Side chains at the interface between an antibody and an efflux transporter subunit

The starting design is an antibody Fv that sits against loops, strands and a helical residue of its target, mostly through its heavy chain (HC), with a smaller contribution from its light chain (LC). The target is the membrane fusion protein subunit of an RND family efflux transporter from Prosthecochloris, or possibly one domain of it. All structures and outcomes here are computed predictions, not experimental measurements.

Target: MKYRTLCVVLALPLMLGACHPEQETSAPPEQEVVIAQVDGISEAVELPGDRMPGVAVPSDAVFRRGQLEGVQVVRGDGTVVIRWVRSGSAYDGMTEILSGIEQGEKVLFPYDLTVKEGYKAEQKQ

Starting design: VH: QVQLQQPGAEVVKPGASVRLSCKASGYTFKFSSINWVKQRPGQGLEWIGNILPGNGGTNHNEKFKSKATLTADTSSSTAYMQLSSLTSDDSAVYYCARYQSRYYGLGYWGQGTTLTVSS VL: DVQMTQSPASLSVSVGETVTITCRASENIHDSLAWYQQKQGKSPQLLVYAADKLEAGVPSRFSGSGSGTQYSLKINSLQSEDFGSYYCQHGTPSSITFGSGTKLEIK

Numbering is sequential along each chain. Antibody residues are marked HC or LC, and unmarked residues belong to the target.

In CDR-H1, HC Thr28 hydrogen bonds to Asp92 and Gly93, while HC Phe31 rests against Pro58, Gly93, Met94 and Phe109. In CDR-H2, HC Leu52 lies against Asp39 and Phe109, HC Asn55 hydrogen bonds to the Asp39 backbone, and HC Asn59 to Asp39 and Lys124. CDR-H3 places HC Tyr99 on Pro110, HC Ser101 at Asp60, and HC Tyr104 on Tyr111 and Leu113. From CDR-L3, LC Pro93 meets Pro110 and Asp112. This design is the initial reference, and any candidate that beats the reference replaces it.

The first candidate, HC S101Y, comes out far behind in the prediction. The serine hydrogen bonds to both the side chain and the backbone of the helical Asp60, using its own backbone as well as its hydroxyl. With tyrosine, the antibody has no reliable placement on the target. A bulky ring probably cannot fit where the chains approach so closely, and serine stays.

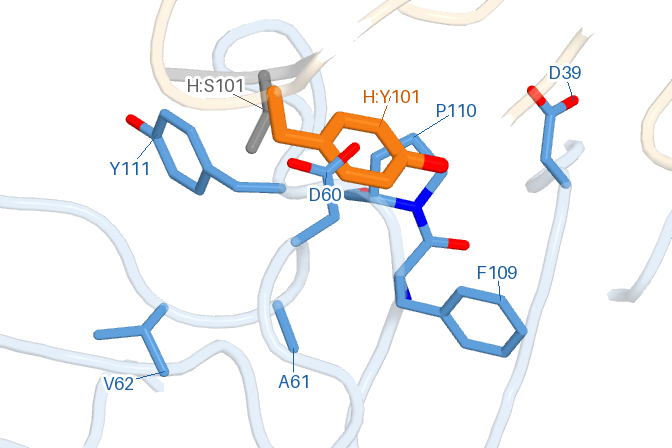
HC S101Y laid onto the reference pose, with the old side chain gray, the new one orange and target residues, including Asp60, Val62 and Pro110, blue. In every panel, a dashed line is a polar contact in that particular model; the discussion ignores those that don't recur across predictions.

LC S94K, in CDR-L3, is predicted to boost binding. The serine only grazes Lys124, whereas the lysine forms a salt bridge with Asp112, lies along Gln37 and hydrogen bonds to its backbone. Elsewhere, HC Thr28 gains packing against Asp92. Length and positive charge seem to suit this spot beside an acidic loop residue, and the candidate becomes the reference.

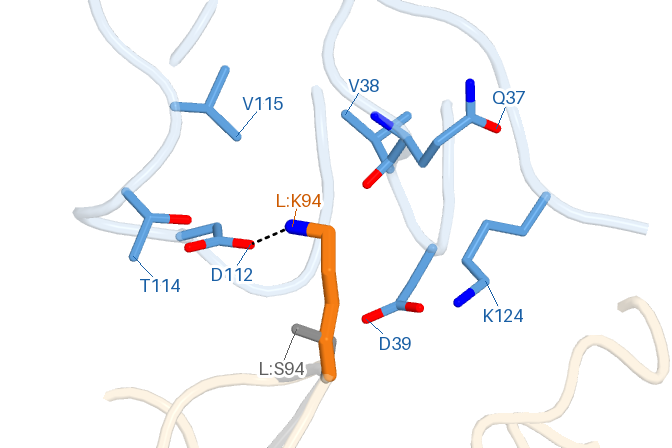
LC S94K with target residues including Gln37, Asp112 and Lys124.

LC I29L, in CDR-L1, underperforms badly in silico. The isoleucine makes only glancing contact with Leu113, yet the leucine candidate yields no trustworthy complex. So faint a contact does not explain the result, though the change in branching might disturb the loop's own packing. Isoleucine is kept.

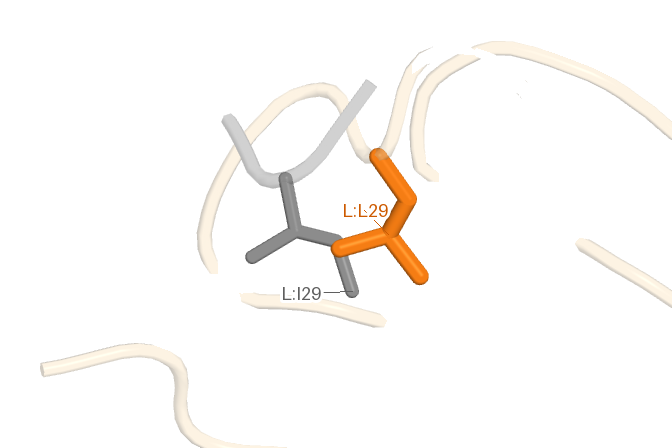
LC I29L, with no target residue close enough to be drawn.

HC Q100E, in CDR-H3, is predicted to be severely damaging. The glutamine just brushes Asp60, and with glutamate the binding arrangement becomes uncertain. The two side chains are nearly the same shape, so repulsion between the new negative charge and Asp60 is a plausible cause. The substitution is dropped.

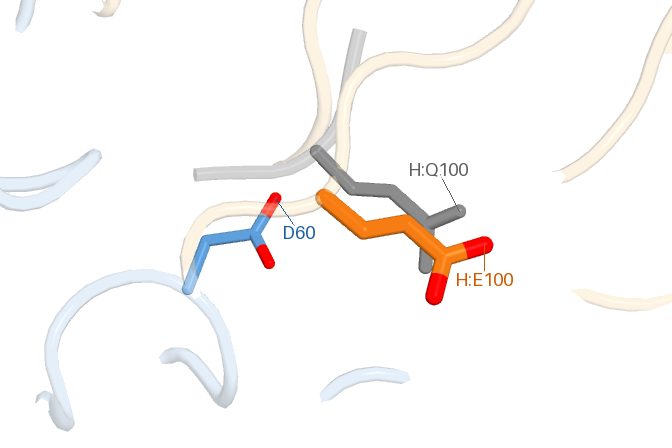
HC Q100E beside the target's Asp60.

With HC Y99K, the antibody is predicted to bind much more weakly. The tyrosine rests on Pro110, a familiar pairing of an aromatic face with a proline ring, while the lysine candidate cannot be placed with confidence. A flexible, charged chain is probably a poor replacement for that flat surface, so tyrosine remains.

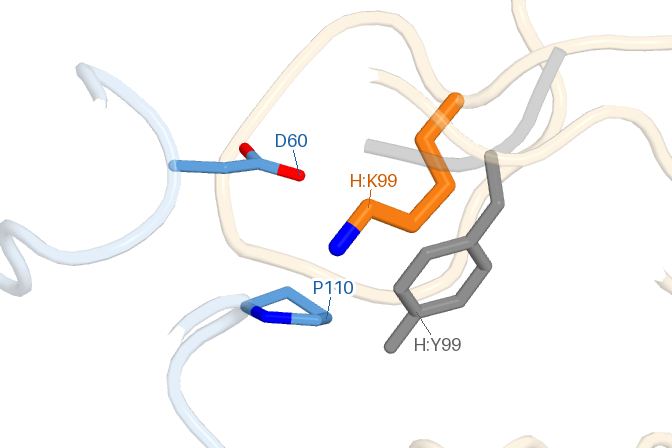
HC Y99K laid onto the reference pose, with the target's Asp60 and Pro110.

HC L52Y comes out behind in the prediction. Where leucine touches Asp39 and Phe109, tyrosine contacts Asp60, Phe109 and Pro110 and hydrogen bonds to Asp60, and the antibody shifts on the target. HC Asn55 gains packing against Asp39 and a hydrogen bond to the Phe109 backbone. HC Thr28 now bonds to Asp92 through its own backbone, but loses its packing there and its bonds to the backbones of Asp92 and Gly93. The ring appears to win local contacts at the expense of the overall fit, and the reference stands.

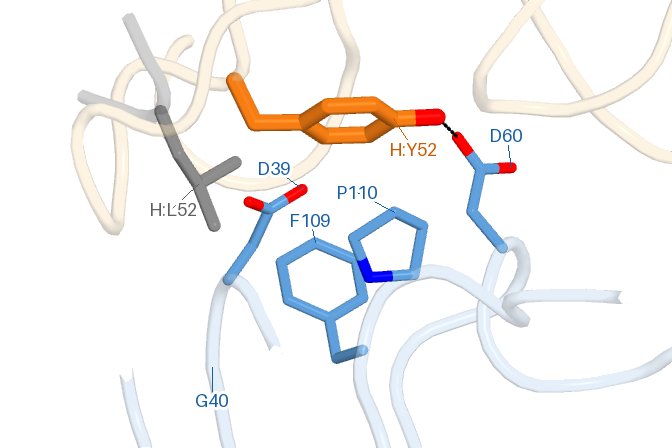
HC L52Y with target residues including Asp39, Asp60, Phe109 and Pro110.

At the same position, HC L52I is predicted to diminish binding sharply. Leucine's fit against Asp39 and Phe109 gives way to a complex too uncertain to interpret. Isoleucine is the same size but branches nearer the backbone. Together with the tyrosine result, this suggests that the site depends on shape more than on hydrophobicity alone. Leucine stays.

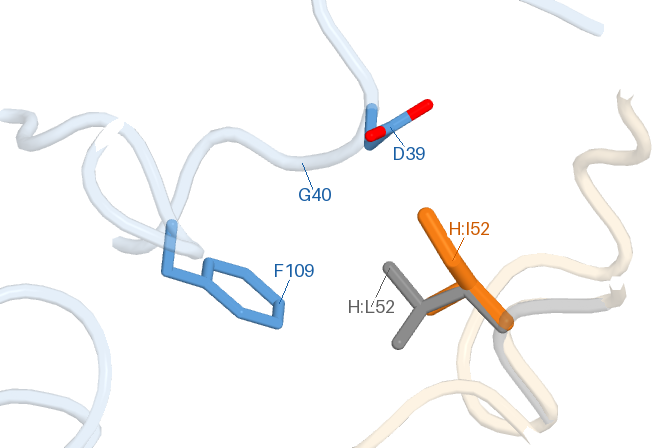
HC L52I laid onto the reference pose, with the target's Asp39, Gly40 and Phe109.

HC F31L outperforms the reference in silico. The leucine keeps phenylalanine's contacts with Gly93 and Phe109 but, in this model, not those with Pro58 and Met94, and HC Thr28 loses its packing against Asp92. These losses do not explain the gain, although a smaller hydrophobic side chain may settle more easily here. The substitution joins LC S94K in the reference.

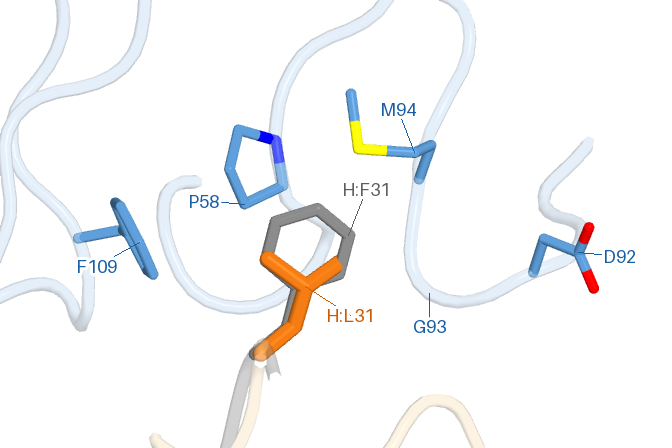
HC F31L with target residues including Pro58, Gly93, Met94 and Phe109.

LC P93R falls far behind in the prediction. The proline nestles against Pro110 and Asp112, and with arginine no dependable binding arrangement emerges. Although Asp112 offers an opposite charge, the position probably needs proline's compactness or its restraint on the CDR-L3 backbone. Proline is retained.

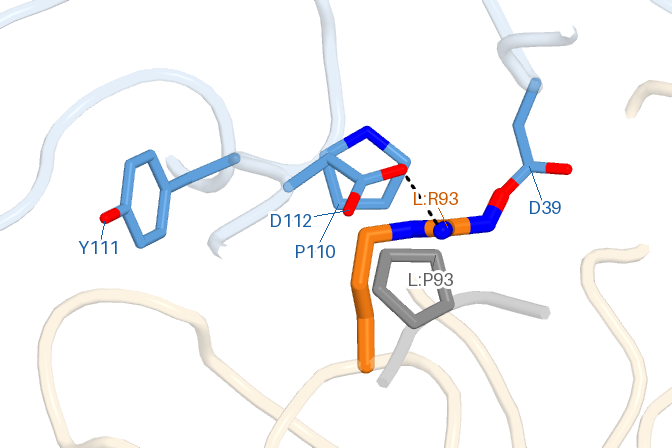
LC P93R with the target's Asp39, Pro110, Tyr111 and Asp112.

The candidate with LC H30E, in CDR-L1, is predicted to bind more tightly. The histidine hardly reaches Leu113, while the glutamate forms a salt bridge with Lys116 on the same target loop. Trading a marginal contact for a charge pair is the likely benefit. It is carried forward alongside LC S94K and HC F31L.

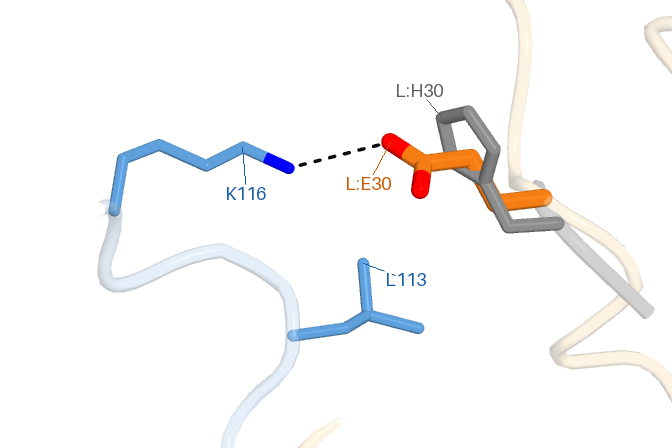
LC H30E with the target's Leu113 and Lys116.

LC T92S, in CDR-L3, underperforms in silico. The threonine lightly touches Asp112 and Thr114, and the serine skims these and Leu113. Across the interface, HC Leu31 loses a contact with Met94 that it makes in the current reference. Threonine's methyl group may help set the loop's shape, though the local contacts give little evidence. Threonine stays.

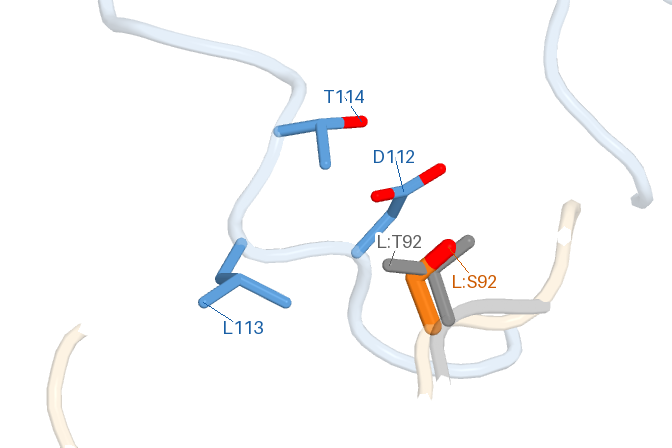
LC T92S with the target's Asp112, Leu113 and Thr114.

HC S101Y, now made on the updated reference, is again predicted to be highly damaging. Here the serine packs against Asp60 as well as hydrogen bonding to it, and tyrosine once more leaves the complex unresolved. The substitutions elsewhere apparently create no room for a ring, and serine is kept.

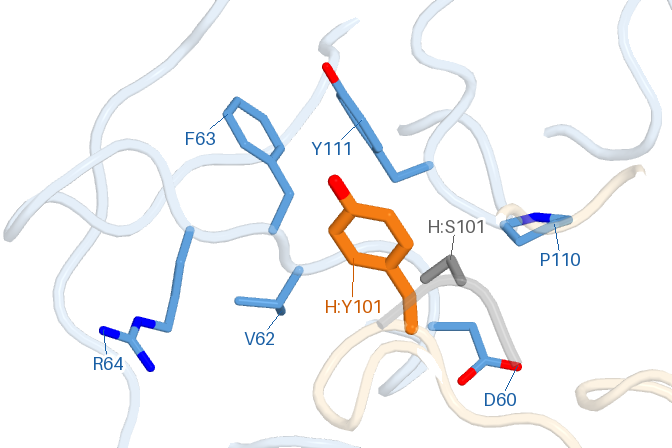
HC S101Y with target residues including Asp60, Val62, Arg64 and Tyr111.

LC D31E, in CDR-L1, is predicted to be tolerated, coming out about level with the reference. Neither side chain holds a consistent contact with the target, which may be why extra length with the same charge matters little. The reference keeps its aspartate.

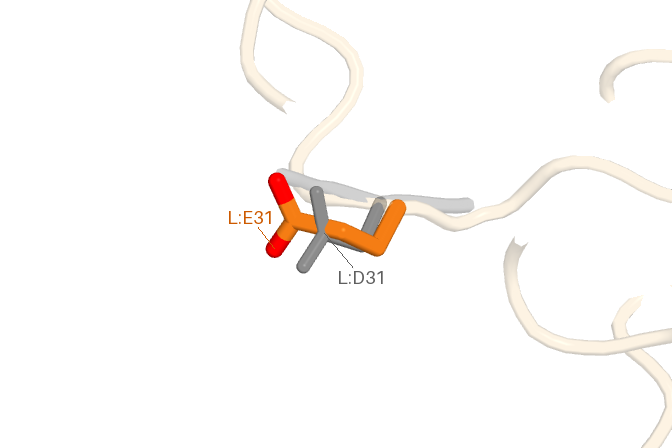
LC D31E, with no target residue near enough to be shown.

LC P93K is predicted to weaken binding greatly. Proline sits against Pro110 and Asp112, whereas the lysine candidate finds no convincing placement. This echoes arginine and suggests that long, positive side chains do not suit the position, though the effects of size, charge and losing proline cannot be separated. The substitution is not kept.

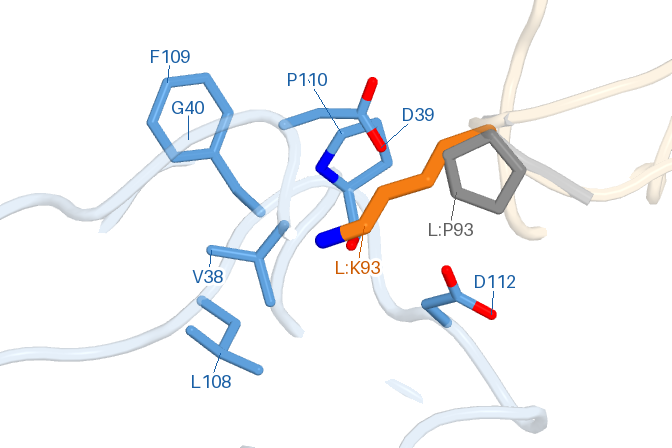
LC P93K laid onto the reference pose, with target residues including Asp39, Phe109, Pro110 and Asp112.

The best design of the series carries HC F31L, LC H30E and LC S94K. It comes out far ahead of the starting design in the prediction, and its interface is modelled with moderate confidence.

Final design: VH: QVQLQQPGAEVVKPGASVRLSCKASGYTFKLSSINWVKQRPGQGLEWIGNILPGNGGTNHNEKFKSKATLTADTSSSTAYMQLSSLTSDDSAVYYCARYQSRYYGLGYWGQGTTLTVSS VL: DVQMTQSPASLSVSVGETVTITCRASENIEDSLAWYQQKQGKSPQLLVYAADKLEAGVPSRFSGSGSGTQYSLKINSLQSEDFGSYYCQHGTPKSITFGSGTKLEIK

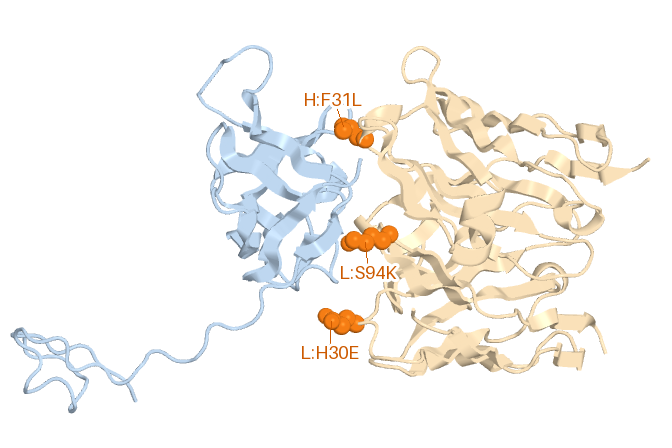
The whole final complex, with the target pale blue, the antibody pale orange and the side chains of HC Leu31, LC Glu30 and LC Lys94 as orange spheres.

Against this target, the predictions favor a close fit around the stretch from Phe109 to Leu113. Leucines at HC 31 and HC 52 meet Phe109, the former also touching Gly93 and Met94. The ring of HC Tyr99 and the compact LC Pro93 cover Pro110, and HC Tyr104 lies on Tyr111 and Leu113. Small polar side chains supply hydrogen bonds, notably HC Ser101 at Asp60. HC Thr28 does so at Asp92, and HC Asn55 and HC Asn59 at Asp39, although these three, like HC Tyr104, are never varied. Around this core, the predictions favor complementary charges on the light chain: lysine at LC 94 for Asp112 and glutamate at LC 30 for Lys116.

They disfavor a bulky tyrosine at HC 52 or HC 101, a negative charge at HC 100 beside Asp60, and long, positive side chains at HC 99 or LC 93. Even conservative substitutions can be costly in silico, so the preferred design keeps the exact shapes of HC Leu52, LC Ile29 and LC Thr92.